Nanobody variants against the Clostridium regulator YhcF

The target was YhcF, a GntR-family DNA-binding transcriptional regulator from Clostridium: MNLELKNFEFNDKESIYLQIIELIKKSIALGELKSGDKLPSVREMSTALGVNPNTLQRAYGELERLGITYTKRGMGSFVNETDDSADSLKEDMVYDIARKFLKEMKSMGIEKREAIKIIKELEEE

The binder was a nanobody with this starting sequence: QVQLQESGGGLVQAGGSLRLSCAASGFPFHFALYGWYRQAPGKEREFVAWINVVGVTEYADSVKGRFTISRDNAKNTVYLQMNSLKPEDTAVYYCARYYVSSLSEDDYWGQGTQVTVSS

Structure prediction before any mutation:
Amino acid sequence: MNLELKNFEFNDKESIYLQIIELIKKSIALGELKSGDKLPSVREMSTALGVNPNTLQRAYGELERLGITYTKRGMGSFVNETDDSADSLKEDMVYDIARKFLKEMKSMGIEKREAIKIIKELEEE
Amino acid sequence: QVQLQESGGGLVQAGGSLRLSCAASGFPFHFALYGWYRQAPGKEREFVAWINVVGVTEYADSVKGRFTISRDNAKNTVYLQMNSLKPEDTAVYYCARYYVSSLSEDDYWGQGTQVTVSS
């Protein structure tokens, strides 16, 4: 399965290479990339996302160091086989989002109890 | 609350062995890189070993062949098996967790466990 790239937009607040790492992790968590699937080449990804190839090389290198992908020499980068299901990776990412939300709220002087009240009052779109 | 708790340190004679444990709690364990670092008195903290999500490892040259890092995802625990210990291995050993997301690069450290190798 190929990544869905045409609707992806980078935000200005976070490092581009970290957002690329998150995009790939999310694609795996949602089942869009499966174990053994080939990632787009750095050139293909650079063209699709409008990102400097050096930034992509950094992101792909970090994914390999973490063990989320591996490289076959001359063939490209591939999604690693793990013991964990896509659901386990998804739980990991959802936990990180929630933790960062609470961290951001605290930086604004809003403690967890008040943040929960705000969430309860929000409407879903 | 994120927590890394080291254990297994102690006093051992040169040539001996110790096994350090790092129990992780308060966060999902699996999708992080874990490592061991050490700091001797009056020296900078130095890298010892790391292990990634799929069990690929790297070691500092000074411990290669003597130390083995491993992880048990079912127990949320990282281990460092230390064999053929030398007085130069005397240090406080720290467990570290490195997690990467679009929202942050986060390093978490344990409080450390003392290893003392007597000659």
């Amino acid at each position: 399965m190929n990544l869905e790239l045409k609707n992806f937009e980078f935000n200005d607040k976070e490092s581009i290479y970290l957002q690329i790492i998150e995009l790939i992790k999310k694609s795996i968590a949602l089942g869009e990339l499966k174990s053994g699937d080939k990632l787009p080449s750095v050139r293909e990804m650079s063209t699709a996302l409008g990102v400097n190839p050096n930034t992509l090389q950094r992101a792909y290198g970090e994914l390999e160091r973490l063990g989320i992908t591996y490289t076959k020499r001359g063939m490209g980068s591939f999604v690693n086989e793990t013991d964990d299901s896509a659901d386990s990776l998804k739980e990991d990412m959802v936990y990180d989002i929630a933790r960062k939300f609470l961290k951001e709220m605290k930086s604004m002087g809003i403690e967890k109890r008040e943040a929960i009240k705000i969430i309860k009052e929000l409407e879903e779109e | 609350q994120v927590q890394l708790q080291e254990s297994g340190g102690g006093l051992v004679q040169a040539g001996g062995s110790l096994r350090l444990s790092c129990a992780a709690s308060g966060f999902p364990f699996h999708f992080a890189l874990y490592g061991w670092y050490r700091q001797a008195p009056g020296k900078e903290r130095e890298f010892v070993a790391w292990i990634n999500v799929v069990g690929v490892t790297e070691y500092a040259d000074s411990v290669k062949g003597r130390f083995t890092i491993s992880r048990d995802n079912a127990k949320n625990t990282v281990y460092l098996q230390m064999n053929s210990l030398k007085p130069e291995d005397t240090a406080v050993y720290y467990c570290a967790r490195y997690y990467v997301s679009s929202l942050s690069e986060d390093d978490y450290w344990g409080q450390g466990t003392q290893v003392t190798v007597s000659s």

The site was mostly helical. The nanobody's CDR1 lay against target residues from S88 to Y95, and CDR2 met target R65, L66 and G67, where a helix ran into a loop. CDR3 reached both a hydrophobic patch around target I21 and L66 and a charged stretch containing target D96, R99 and K100. Numbering here runs sequentially along each chain and follows no antibody scheme.

Every structure and outcome that follows was computed, and none was measured. Each round mutated the best design so far and was compared with it.

Round 1 tried S101R in CDR3, which ranked worse. The serine had made a hydrogen bond to target D96. An arginine might seem a natural partner for that acid, but it found no lasting contact, and neighboring binder V100 lost its contacts with target I21 and K25. The long side chain probably disturbed the seating of the loop.

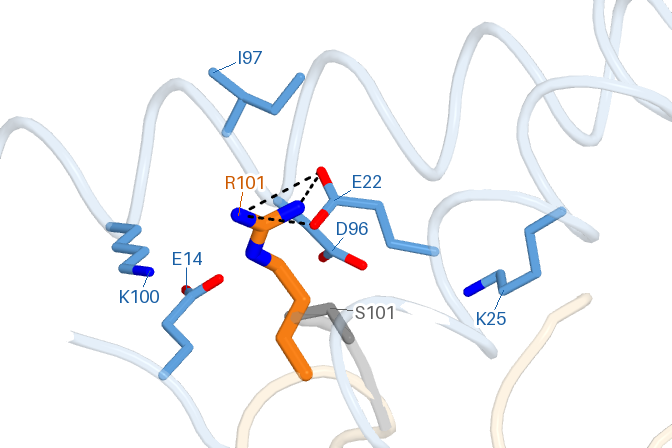
S101R near target E22, K25, D96 and K100, with the old side chain in gray, the new one in orange and target residues in blue. In every panel, a dashed line is a polar contact in that particular model; the text goes by what most predictions agree on, which may be fewer bonds.

In round 2, the CDR3 mutation D106E was predicted to be neutral. Either acid formed salt bridges with target R99 and K100 while sitting near the like charge of target D96. The extra methylene left that balance intact, and the aspartate stayed.

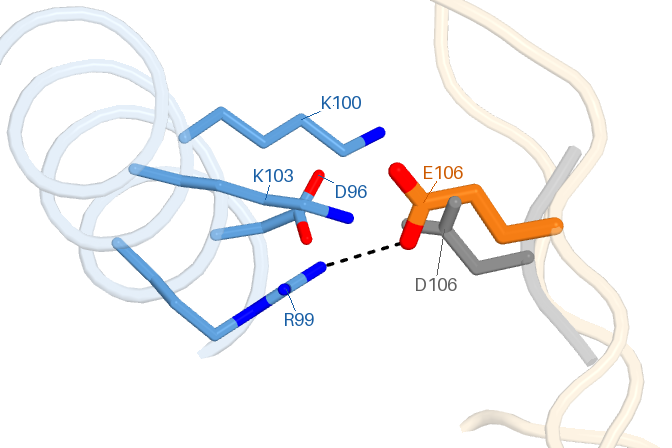
D106E beside target D96, R99, K100 and K103.

Round 3 made L103F, also in CDR3, and the ranking hardly moved. Leucine had rested against target K100, and the larger ring reached D96 and I97 as well. The wider contact brought no predicted benefit, so it was not kept.

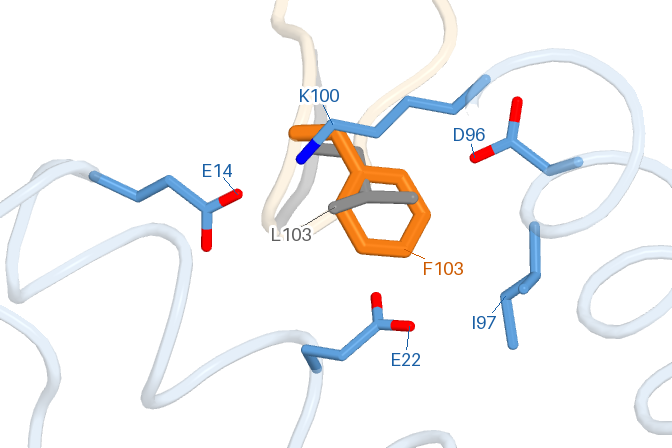
L103F with target D96, I97 and K100.

D106W, in round 4, ranked about the same and was set aside. Tryptophan gave up the salt bridges to target R99 and K100 and had no steady partner. However, the like-charge pairing with target D96 disappeared and binder D107 took over a bridge to R99, which may have offset the loss.

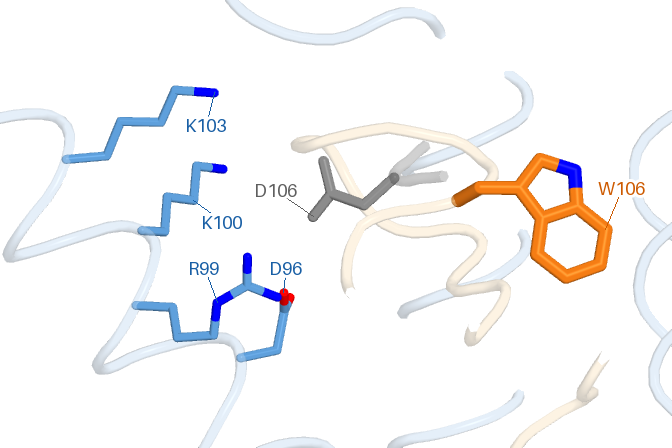
D106W near target D96, R99 and K100.

Round 5 put N52F into CDR2, and the calculation strongly disfavored it. The asparagine had hydrogen-bonded to the backbone of target R65 while lying against L66 and G67. A phenylalanine side chain cannot make that bond, but the variant could not be placed reliably on the target, so its contacts offered no further explanation.

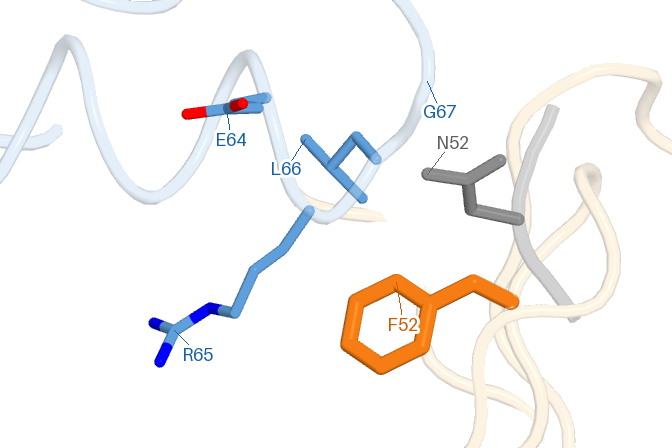
N52F alongside target E64, R65, L66 and G67.

Next door, V53A ranked better in round 6. Valine had packed against target L66 and G67, with a hydrogen bond between its backbone and that of L66, whereas alanine only grazed L66. CDR1 shifted too: binder F29 settled against target D92, Y95 and D96, while binder G26 and P28 lost their contacts. The smaller residue may have let the nanobody sit more favorably overall. This became the best design so far.

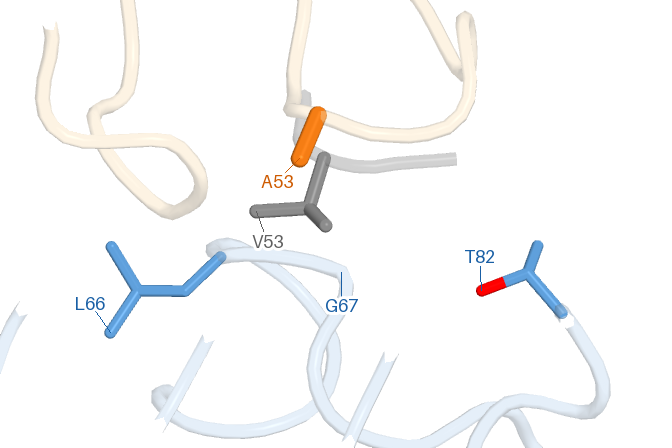
V53A with target L66, G67 and T82.

For Y99F in round 7, the predicted effect was neutral. Both rings at this CDR3 position lay against target D92 and D96, suggesting that the hydroxyl mattered little in this background. Tyrosine was retained.

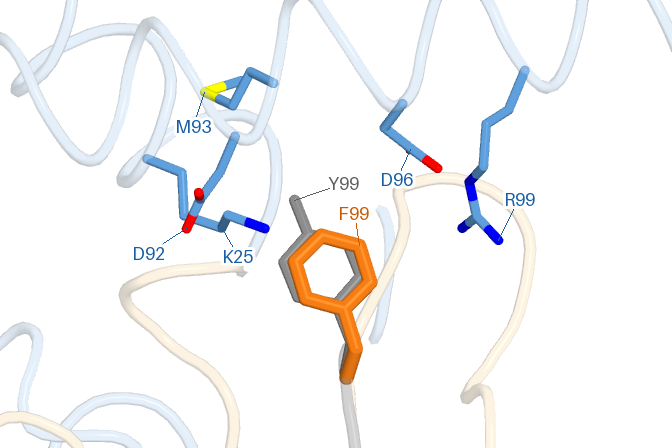
Y99F near target D92, M93 and D96.

Round 8 combined N52D/S102H, and the pair ranked far worse. In CDR2, aspartate lost the hydrogen bond to the backbone of target R65 and only brushed that stretch. In CDR3, histidine kept the serine's contact with target E22 and added I97, while binder E105 came near the like charge of target E62. Aspartate lacks the amide donor of asparagine, which was a plausible cause, though the effects of the two mutations could not be separated.

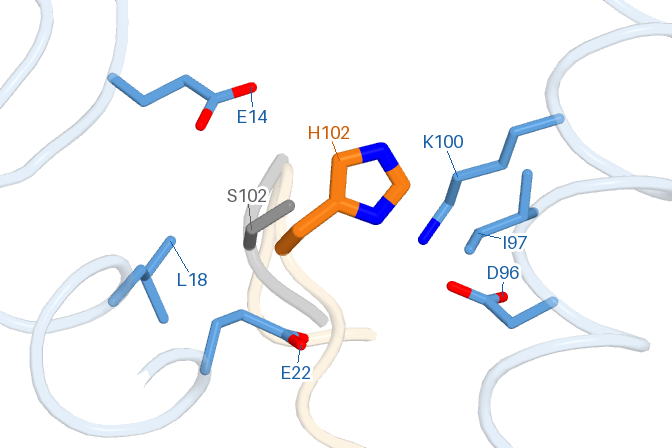
S102H among target L18, E22, D96 and I97.

The pair F29Q/S104G, in round 9, was predicted to be beneficial. In CDR1, phenylalanine had touched target D92, Y95, D96 and R99, and glutamine kept only D92. Its neighbor H30, however, gained a hydrogen bond to target E91 and packing against D92, and binder V54 met target N80. In CDR3, position 104 only skimmed target L18 as either serine or glycine. A rearranged CDR1 or a more flexible CDR3 could have helped, but neither mutation was tested alone. Both were carried forward with V53A.

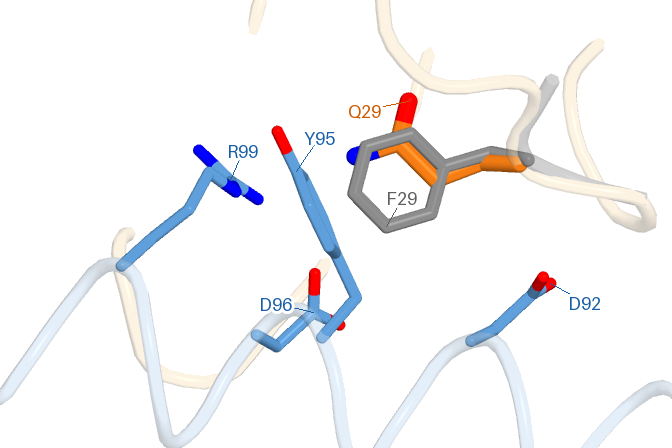
F29Q facing target D92, Y95, D96 and R99.

Round 10 tested Q29G/V100I, which ranked about level with the best design so far. Glycine nearly let go of target D92, while isoleucine in CDR3 reproduced the valine's packing against target I21, E62 and L66 and its backbone hydrogen bond to K25. Elsewhere, binder F27 and P28 gained contacts, and V54, Y99 and S101 lost some. These changes may have cancelled out, and neither mutation was adopted.

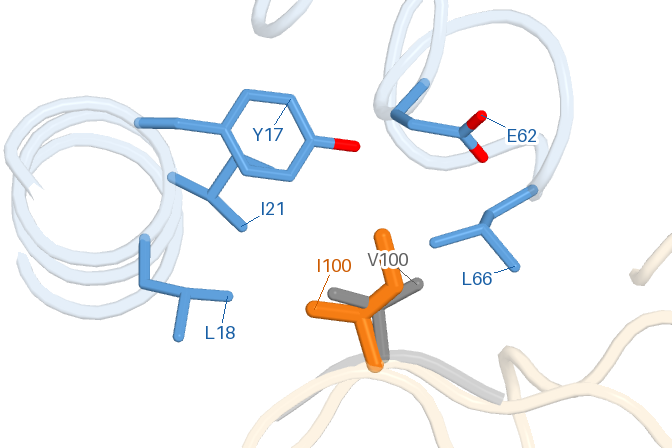
V100I amid target I21, E62 and L66.

In round 11, N52L had a negative predicted effect. Leucine is close to asparagine in size, but it lost the hydrogen bond to the backbone of target R65 and the packing against L66, leaving only glancing contacts. That suggested the position depended on the polar amide, and that similar bulk was not enough.

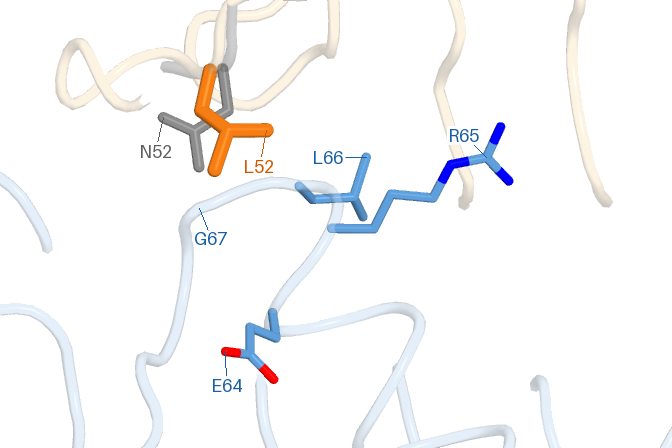
N52L beside target E64, R65, L66 and G67.

The calculation disfavored V100F in round 12. The ring kept the valine's contacts with target I21 and E62 and reached Y17 and L18, but left L66. Meanwhile, binder E105 lost its hydrogen bond to target Y17 and its salt bridge with R58. The patch had accepted isoleucine, so an aromatic ring was probably too bulky to fit without disturbing its neighbors.

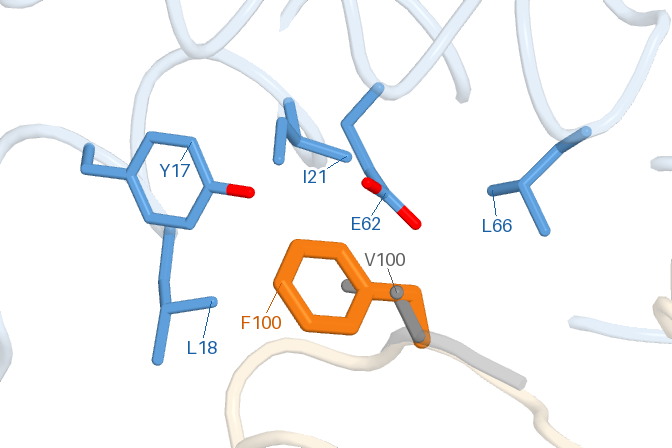
V100F with target Y17, L18, I21, E62 and L66.

Round 13 returned to D106E, and this time it ranked better. In this background, either acid formed a salt bridge with target R99 alone, without the close approach to target D96 seen in round 2. The new contacts were in CDR1, where binder F27 met target R99 and binder P28 met target E91 and Y95. The longer acid may have held R99 in a position that suited CDR1, although the salt bridge itself did not explain the gain. The mutation joined the best design so far.

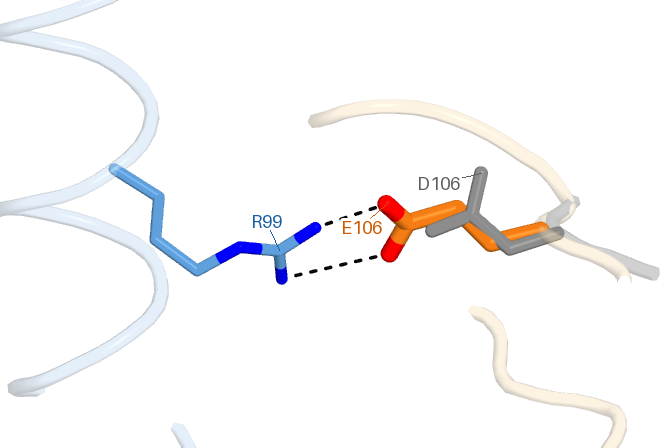
D106E next to target R99.

V100W, in round 14, was predicted to be deleterious. Tryptophan reached target Y17 and L18 but gave up I21. Packing was also lost between binder W50 and target R65, binder Y98 and target E62, and binder Y99 and target D92. As with phenylalanine, a large ring seemed to gain local contacts at the expense of the wider interface.

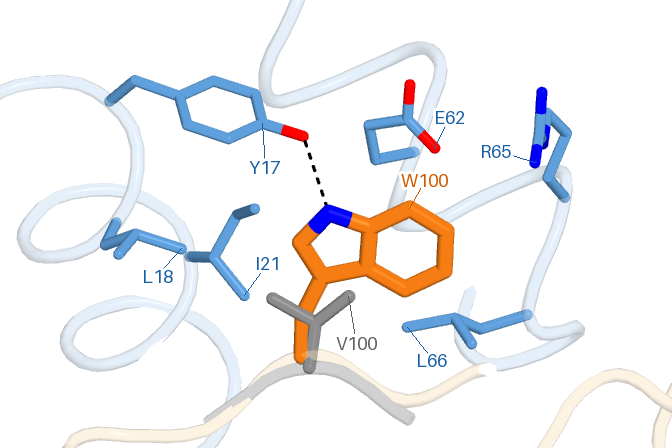
V100W among target Y17, L18, I21, E62 and L66.

Round 15 introduced N52Y, which ranked far worse. Tyrosine leaned against target R65 but lacked the asparagine's hydrogen bond to its backbone and the contact with L66. Binder W50 also lost target R65, and binder V100 lost target I21. The missing amide was again a likely cause, perhaps compounded by the size of the ring.

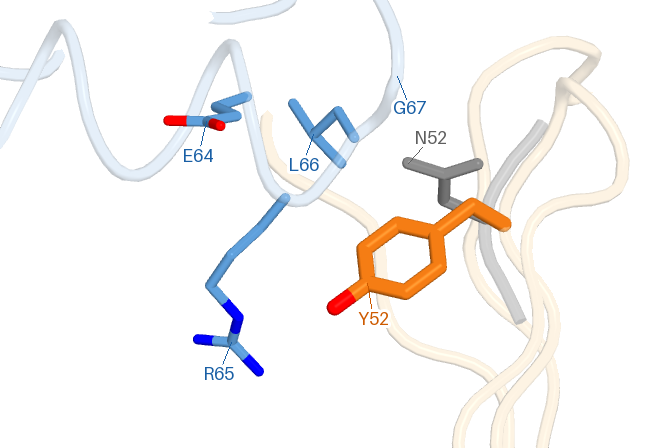
N52Y near target E64, R65, L66 and G67.

The best design overall came from round 13 and carried F29Q/V53A/S104G/D106E. It ranked far better than the start, and its interface was predicted with confidence.

Its sequence was: QVQLQESGGGLVQAGGSLRLSCAASGFPQHFALYGWYRQAPGKEREFVAWINAVGVTEYADSVKGRFTISRDNAKNTVYLQMNSLKPEDTAVYYCARYYVSSLGEEDYWGQGTQVTVSS

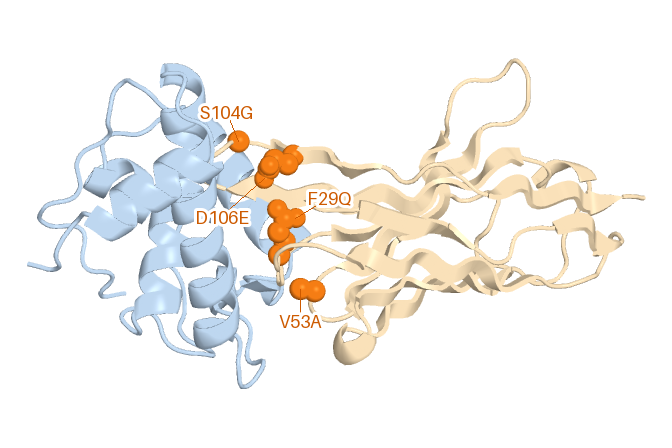
The whole final complex, with the target in pale blue, the binder in pale orange and the side chains that differ from the start as orange spheres.

So what did this target want from a binder? In CDR2, the predictions favored asparagine at 52, hydrogen-bonded to the backbone of target R65, with alanine preferred to valine at 53. In CDR3, they favored a modest branched side chain at 100, valine or isoleucine, against target I21 and L66. Either tyrosine or phenylalanine served at 99, and serine suited 101, both beside target D96. Glutamate at 106, paired with target R99, was favored only once the other retained mutations were present.

The modelled interface also rested on binder F27, P28, H30 and F31 along the helix bearing target E91, D92 and Y95, on binder Y98 bonded to target E62, and on binder E105 paired with target R58, though none of these was varied. Glutamine at 29 and glycine at 104 were favored as a pair. The predictions argued against replacing binder N52, putting an aromatic ring at 100, or reaching for target D96 with an arginine at 101.